Side-chain changes in a minibinder against a Knr4/Smi1-like protein

The target is the Knr4/Smi1-like domain-containing protein from Nocardioides.

Target sequence: MSSSLAARLEVLADAYALRGYDVRPNLLPGATSGELDEVEAALGVVLPASYRELYGWSAGVIDEFGTAPRMRFRDESLLPLARVVEERDRLLEVYDWCESVDGRVVAPFASFEGSVLVVACGPQRLTSAVPHPVISYFQGIDVYYDSIEAMVETCIAWASQEGWGPYEAAPNEMEVWRRFNGSVEF

Starting binder sequence: MTVKEFAEDLKERAKKNFSDEEIDELFEEILEVSDDVDEIFEIIDKVKESGNLLAKHKLKRKVVRHISR

The two are predicted to dock like this:
């Protein structure tokens, strides 16, 4: 809690590396505030501070589609900042029927095989309990974490448990999730 | 077993964590009761009603990979 999000992301990357899943060689340098300003303008949103801090830590995964370890939040890998606007446009097109989330107020940040994680940059109908929930777009739309910070803490807790591996679920996965995401209703 | 009966059974079973092996087994069970993608996603949505969002997401991943092959 007293640590910056960047420091917590380092803890997460260290936890992965202890299990032989070293994500750091496959990460871009952090984005500049100017690059983030351009994305903010292109999306037409106000990016949350946590989103800016996430991408300030790394501008995303270099090799999204190969076998190299990827910085991931359970399944979804940190989306290269250069593809964020494109991905938001795709979500608007694919989910044009959805009334529960205004796709114009979301900022994507992670993806994997058709699933996308976004952060809400403004109000949406799924929840009002938290200002910037993480929402999953994957054959439907669900609130997935209370915030980017909560997501990172959840991932640290999962990766720190004995028995976790890159391809193996943590024991008590759902109980851990509930510990850090108590404002999100399921 | 009918699709409806299986969906109610799955809802009860999903009140606890599943191992990855159990997810694989559940996916195979789902395929035995239905080959209609829309119906399969409706079954999987019952997992959310038990509060097991993570199991729901894993099963959706299995479906997506299955229909892509």
């Amino acid at each position: 809690m007293s640590s910056s999000l960047a420091a917590r992301l380092e803890v997460l990357a260290d936890a992965y590396a202890l299990r032989g899943y070293d994500v750091r060689p496959n990460l871009l340098p952090g984005a500049t505030s100017g690059e983030l300003d351009e994305v903010e303008a292109a999306l037409g949103v106000v990016l949350p501070a946590s989103y800016r801090e996430l991408y300030g830590w790394s501008a995303g995964v270099i090799d999204e589609f190969g076998t190299a370890p990827r910085m991931r939040f359970r399944d979804e890998s940190l989306l290269p900042l250069a593809r964020v606007v494109e991905e938001r446009d795709r979500l608007l097109e694919v989910y044009d029927w959805c009334e529960s989330v205004d796709g114009r107020v979301v900022a994507p940040f992670a993806s994997f095989e058709g699933s996308v994680l976004v952060v809400a940059c403004g109000p949406q109908r799924l929840t009002s309990a938290v200002p910037h929930p993480v929402i999953s777009y994957f054959q439907g739309i669900d609130v997935y974490y209370d915030s980017i910070e909560a997501m990172v803490e959840t991932c640290i807790a999962w990766a720190s448990q004995e028995g976790w591996g890159p391809y193996e679920a943590a024991p008590n996965e759902m109980e851990v999730w509930r510990r850090f995401n108590g404002s999100v209703e399921f | 077993m009918t699709v409806k009966e299986f969906a109610e059974d799955l809802k009860e079973r999903a009140k606890k964590n599943f191992s990855d092996e159990e997810i694989d087994e559940l996916f195979e069970e789902i395929l035995e009761v239905s080959d209609d993608v829309d119906e399969i996603f409706e079954i999987i949505d019952k997992v959310k009603e038990s509060g097991n969002l993570l199991a729901k997401h894993k099963l959706k991943r299995k479906v997506v990979r299955h229909i892509s092959r």

All structures and effects on binding described here are computed predictions, and none has been measured.

In the first trial, the V64I change seems to do nothing to predicted binding. Val64, on the binder's fourth helix, rests against Phe138 and Gln139 in a target loop, and isoleucine reaches the same pair. Binder His57 loses its hydrogen bond to target Arg74 at no evident cost. The starting design remains the baseline, the design on which each trial is built and against which it is judged.

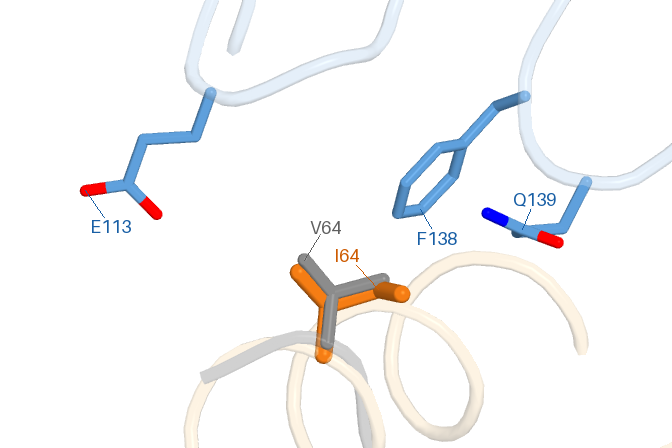
V64I, with the old side chain in gray, the new one in orange and target Glu113, Phe138 and Gln139 in blue. The close-ups each come from a single predicted structure, whose polar contacts are dashed; the discussion ignores those that don't recur across predictions.

K56Y/H57Y leaves the binder's modelled hold on the target far looser than the baseline's. On the fourth helix, Lys56 forms a salt bridge with target Asp142, while His57 hydrogen-bonds to target Arg74 and Glu76 and lies against Phe138 and Tyr144. The variant cannot be placed reliably on the target. Lost charge and added bulk are both plausible causes, but the two changes cannot be separated.

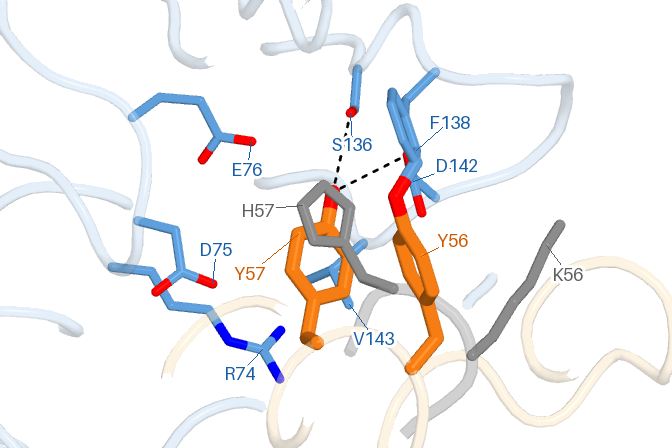
K56Y/H57Y beside target Arg74, Glu76, Phe138 and Asp142.

With K48A/R65Y, the binder is predicted to bind about as tightly as before. Lys48, on the third helix, gives up a salt bridge to target Asp142, and the alanine only grazes target Phe186. On the fourth helix, Tyr65 replaces the salt bridge from Arg65 to target Glu113 with a hydrogen bond. Some neighbouring contacts shift too, but the result suggests that neither salt bridge is essential.

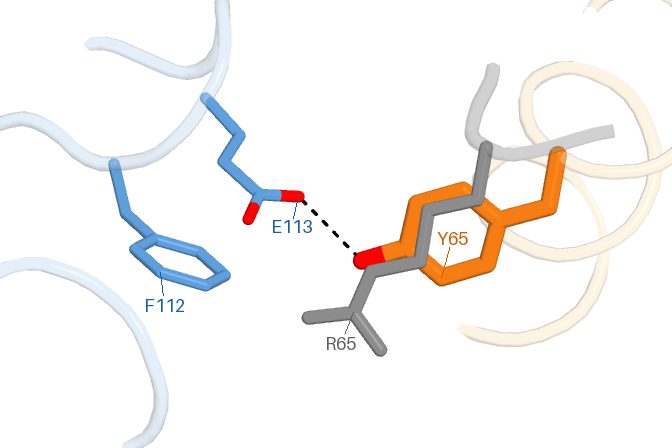
R65Y beside target Phe112 and Glu113.

Once R61Y is in the sequence, affinity is expected to be lower. From the fourth helix, Arg61 forms salt bridges with target Asp75 and Glu76, hydrogen-bonds to Ser115 and the backbone of Phe112 and Glu113, and leans on Phe112 and Phe138. The tyrosine variant has no dependable bound structure, probably because a neutral ring with one hydroxyl cannot serve so many polar partners.

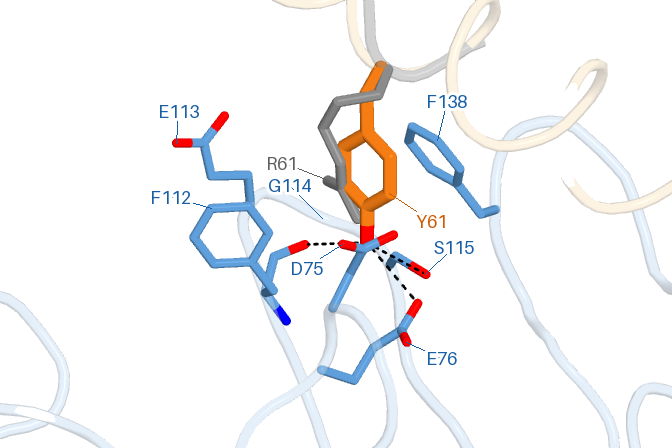
R61Y among target Asp75, Glu76, Phe112, Glu113, Ser115 and Phe138.

The K60H change seems to make little difference to computed binding. Like lysine, histidine at this fourth-helix position sits against target Phe138 and Gln139 and hydrogen-bonds to the Phe138 backbone, although the bond to the Gln139 backbone disappears. Binder His57 exchanges target Arg74 for Ser136 as a partner. Retaining most of the local contacts is apparently enough.

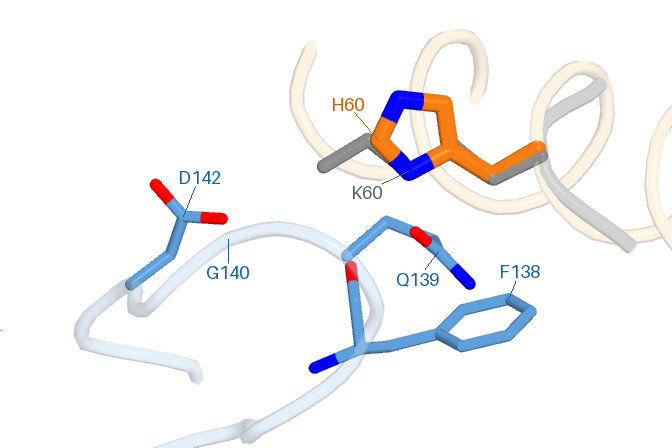
K60H beside target Phe138, Gln139 and Asp142.

L54K leaves the predicted hold much looser. Leu54, near the start of the binder's fourth helix, nestles among target Arg74, Tyr144, Trp158, Glu173, Met174 and Trp177. No trustworthy complex emerges with lysine. Burying a charge in this largely aromatic, nonpolar pocket is likely to be costly.

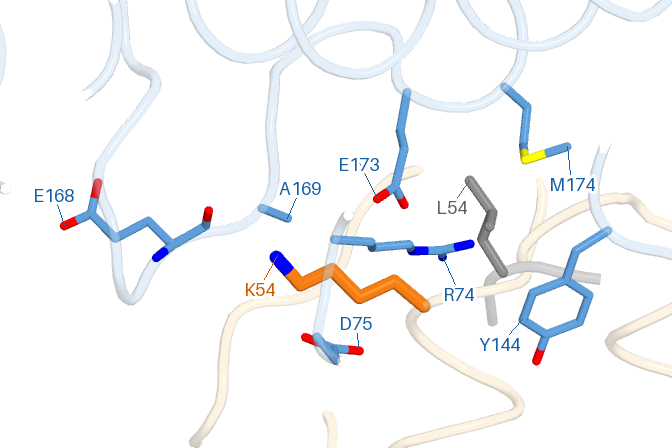
L54K among target Arg74, Tyr144, Glu173 and Met174.

With R61K, the modelled binder appears to bind less tightly, and its position on the target becomes uncertain. Lysine keeps the positive charge that suits target Asp75 and Glu76, so charge alone seems insufficient. The flat guanidinium group of arginine donates hydrogen bonds in several directions across a wider span than a single amine can cover.

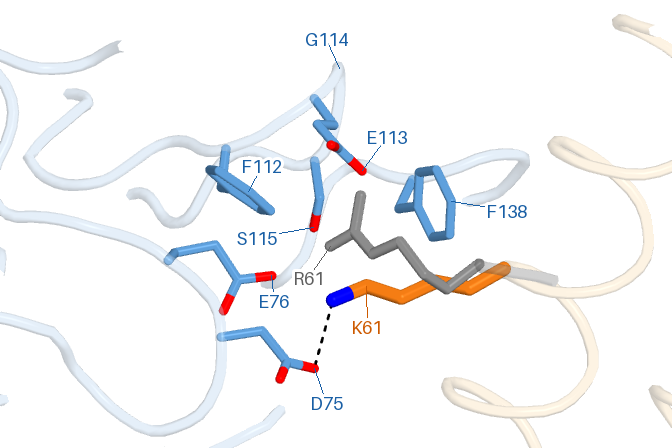
R61K among target Asp75, Glu76, Phe112, Glu113 and Ser115.

Once K58L is made, predicted affinity is lower. Lys58, on the fourth helix, lies near the like charge of target Arg74 but forms a salt bridge with target Glu173. Leucine can take part in neither interaction, and the variant finds no reliable binding mode. The salt bridge may therefore be worth more than the repulsion costs.

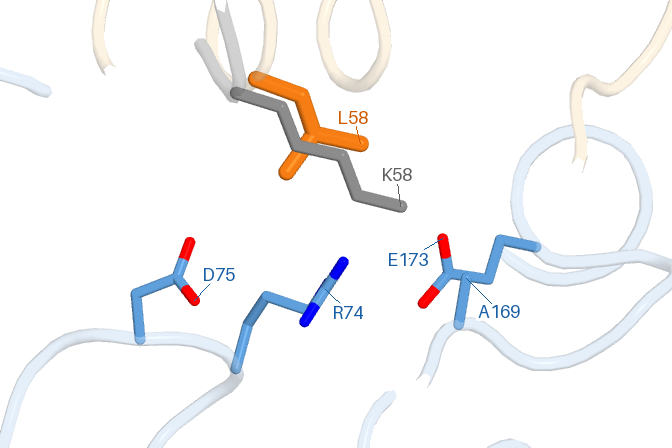
K58L beside target Arg74, Asp75, Ala169 and Glu173.

The L54D change seems to hurt predicted binding badly, leaving no convincing complex. Aspartate would bring a short, charged side chain to the pocket lined by target Trp158 and Trp177, near the acidic Glu173. Taken with L54K, this suggests that the pocket rejects charge of either sign.

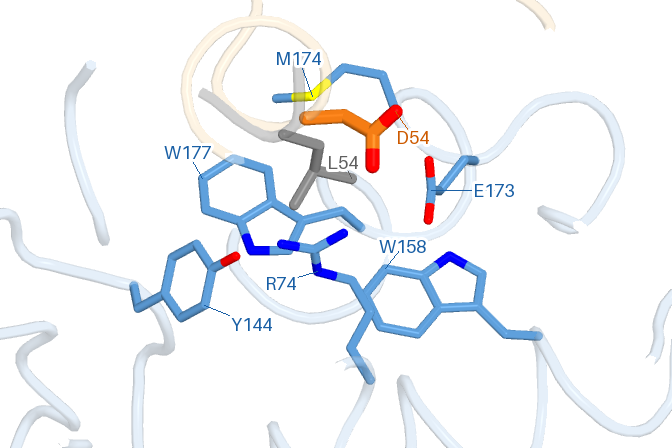
L54D, overlaid on the baseline's pose, with target Arg74, Tyr144, Trp158, Glu173 and Trp177.

L53F/R61M leaves the computed hold looser than the baseline's. Leu53, on the fourth helix, lies against target Asp142, Tyr144 and Trp177, but the variant is too poorly placed to show what phenylalanine does there. Methionine cannot reproduce the salt bridges and hydrogen bonds of binder Arg61, which could explain the decline, although neither change is isolated.

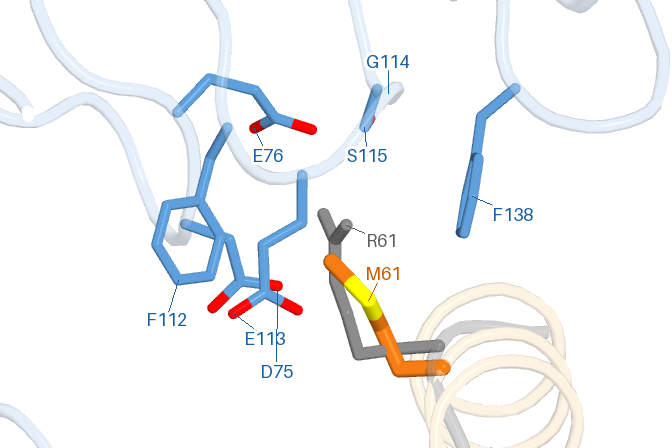
R61M among target Asp75, Glu76, Phe112, Ser115 and Phe138.

With L54P, the binder is predicted to bind far more tightly, and this variant becomes the baseline. Proline touches less of the pocket than leucine, keeping target Glu173 and Trp177. Elsewhere, Asn17 in a binder loop gains a hydrogen bond to the backbone of target Glu173, and binder Lys48 meets target Phe186. These contacts hardly explain so large a gain. Proline is often favourable in the first turn of a helix, and it may steady this one in a shape that fits the target.

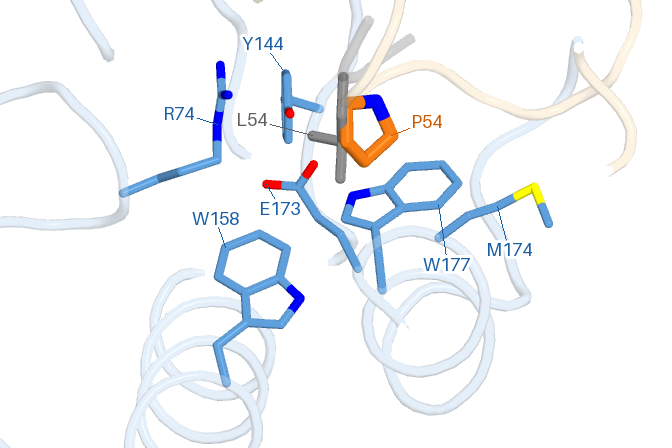
L54P among target Arg74, Tyr144, Trp158, Glu173, Met174 and Trp177.

Once S50G is added, affinity is expected to be higher, and the change is carried forward with L54P. Ser50, at the end of the binder's third helix, only brushes target Arg178, and glycine makes no lasting contact. The benefit is presumably indirect, perhaps because glycine allows backbone angles that ease the turn into the fourth helix.

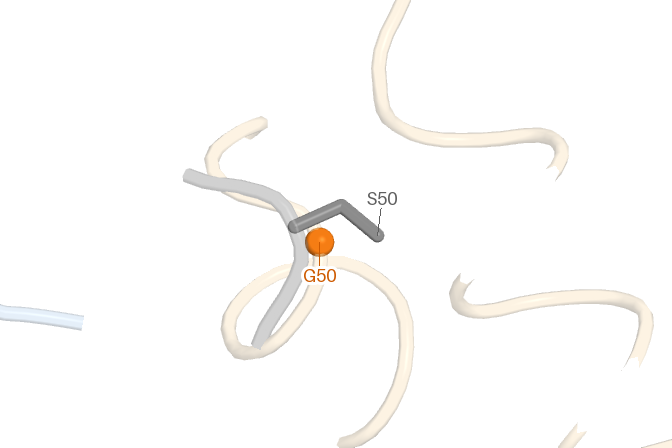
S50G, with no target residue near enough to be drawn.

The R61L change seems to hurt modelled binding severely. In the current baseline, binder Arg61 has a salt bridge to target Glu113 and hydrogen bonds to Ser115 and the backbone of Phe112 and Glu113. Leucine still touches target Phe112 and Phe138 but makes none of these polar contacts, and binder Val64 parts from target Gln139. Nonpolar contact alone appears inadequate here.

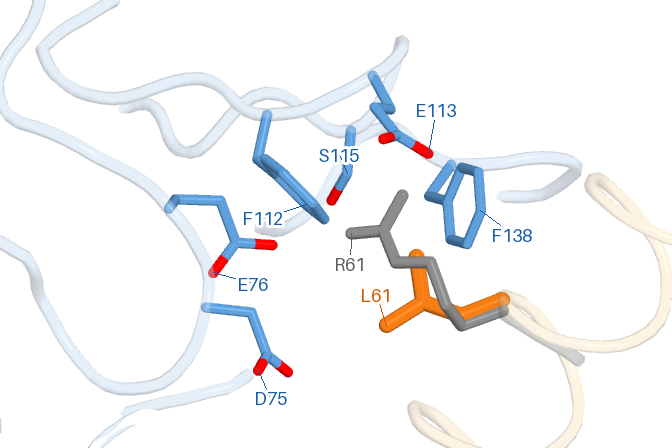
R61L among target Phe112, Glu113, Ser115 and Phe138.

F41L/P54L leaves the predicted hold far looser. Phe41, on the third helix, rests on target Gln139, which the smaller leucine scarcely reaches. The restored Leu54 spreads across the target pocket to Tyr144, Trp158 and Met174, while binder Asn17 loses its packing against Met174. Removal of the proline is a likely cause, given the earlier effect of L54P, but F41L may contribute.

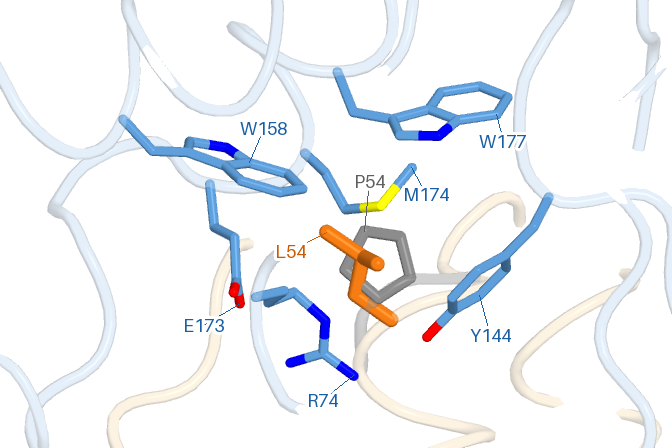
P54L among target Arg74, Tyr144, Trp158, Glu173 and Met174.

With P54M, the binder appears to bind less tightly in the prediction. Methionine adds packing against target Arg74, Trp158 and Met174, yet lacks the backbone hydrogen bond to Arg74 that Pro54 makes in this baseline. Binder Asn17 also loses its bond to the target Glu173 backbone and its packing against Met174. Backbone shape may matter more at this position than filling the pocket.

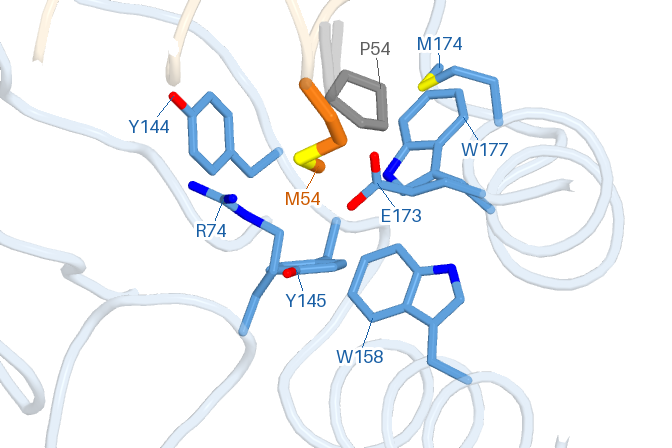
P54M among target Arg74, Trp158, Glu173, Met174 and Trp177.

Once D20Q/K58R is in the sequence, computed affinity is higher, and both changes join the baseline. On the second helix, Gln20 keeps the hydrogen bond that aspartate makes to the backbone of target Ala169 and adds contact with Glu168. Binder Arg58 retains the salt bridge to target Glu173, hydrogen-bonds to the Glu168 backbone, and lies along Glu168, Ala169, Glu173 and the like-charged Arg74. Binder His57 gains a hydrogen bond to target Asp142. Removing a negative charge and adding a broader cation could each suit this acidic stretch, so neither takes sole credit.

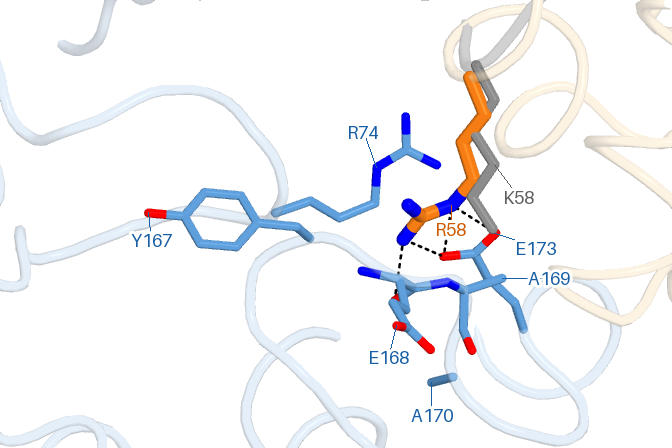
K58R beside target Arg74, Glu168, Ala169 and Glu173.

The L53G change seems to hurt predicted binding greatly and is not kept. Glycine gives up the leucine's contacts with target Asp142, Tyr144 and Trp177, and binder His57 loses its bond to Asp142. New contacts appear, including a backbone hydrogen bond from Gly53 to target Phe186, but they apparently cannot replace the nonpolar cover. Glycine may also loosen the start of the helix.

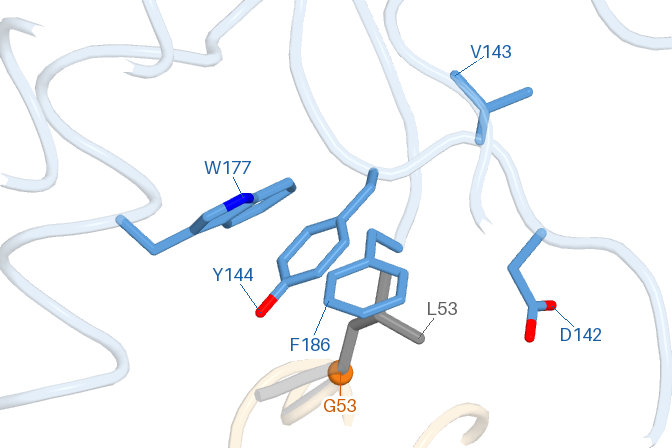
L53G beside target Asp142, Tyr144, Trp177 and Phe186.

The best design overall carries D20Q/S50G/L54P/K58R. It is predicted to bind far better than the starting design, with a confidently modelled interface.

Final binder sequence: MTVKEFAEDLKERAKKNFSQEEIDELFEEILEVSDDVDEIFEIIDKVKEGGNLPAKHRLKRKVVRHISR

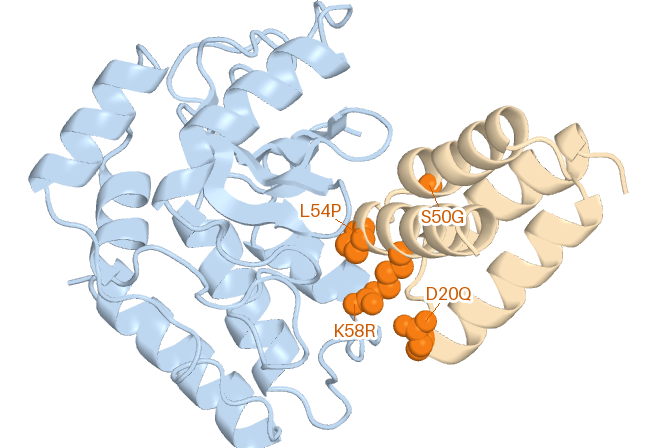
The final complex, with the target in pale blue, the binder in pale orange and the side chains changed by D20Q/S50G/L54P/K58R as orange spheres.

The predictions favour a binder whose fourth helix carries the interface. At the start of that helix they favour leucine at position 53, covering target Tyr144 and Trp177, and proline at 54, with glycine at 50 leading into the preceding turn. Further along, they favour a positive side chain at 58 facing target Glu173, best seen as arginine together with Gln20, and specifically arginine at 61, where acidic side chains and backbone oxygens of the target converge. Binder Lys56 and His57 are safest retained, although they are tested only as a pair, whereas positions 48, 60, 64 and 65 tolerate the substitutions tried without gain. The predictions argue against a charge at binder position 54 or a longer nonpolar side chain in place of its proline, against glycine at 53, leucine at 58 and paired tyrosines at 56 and 57, and against every replacement tried for Arg61.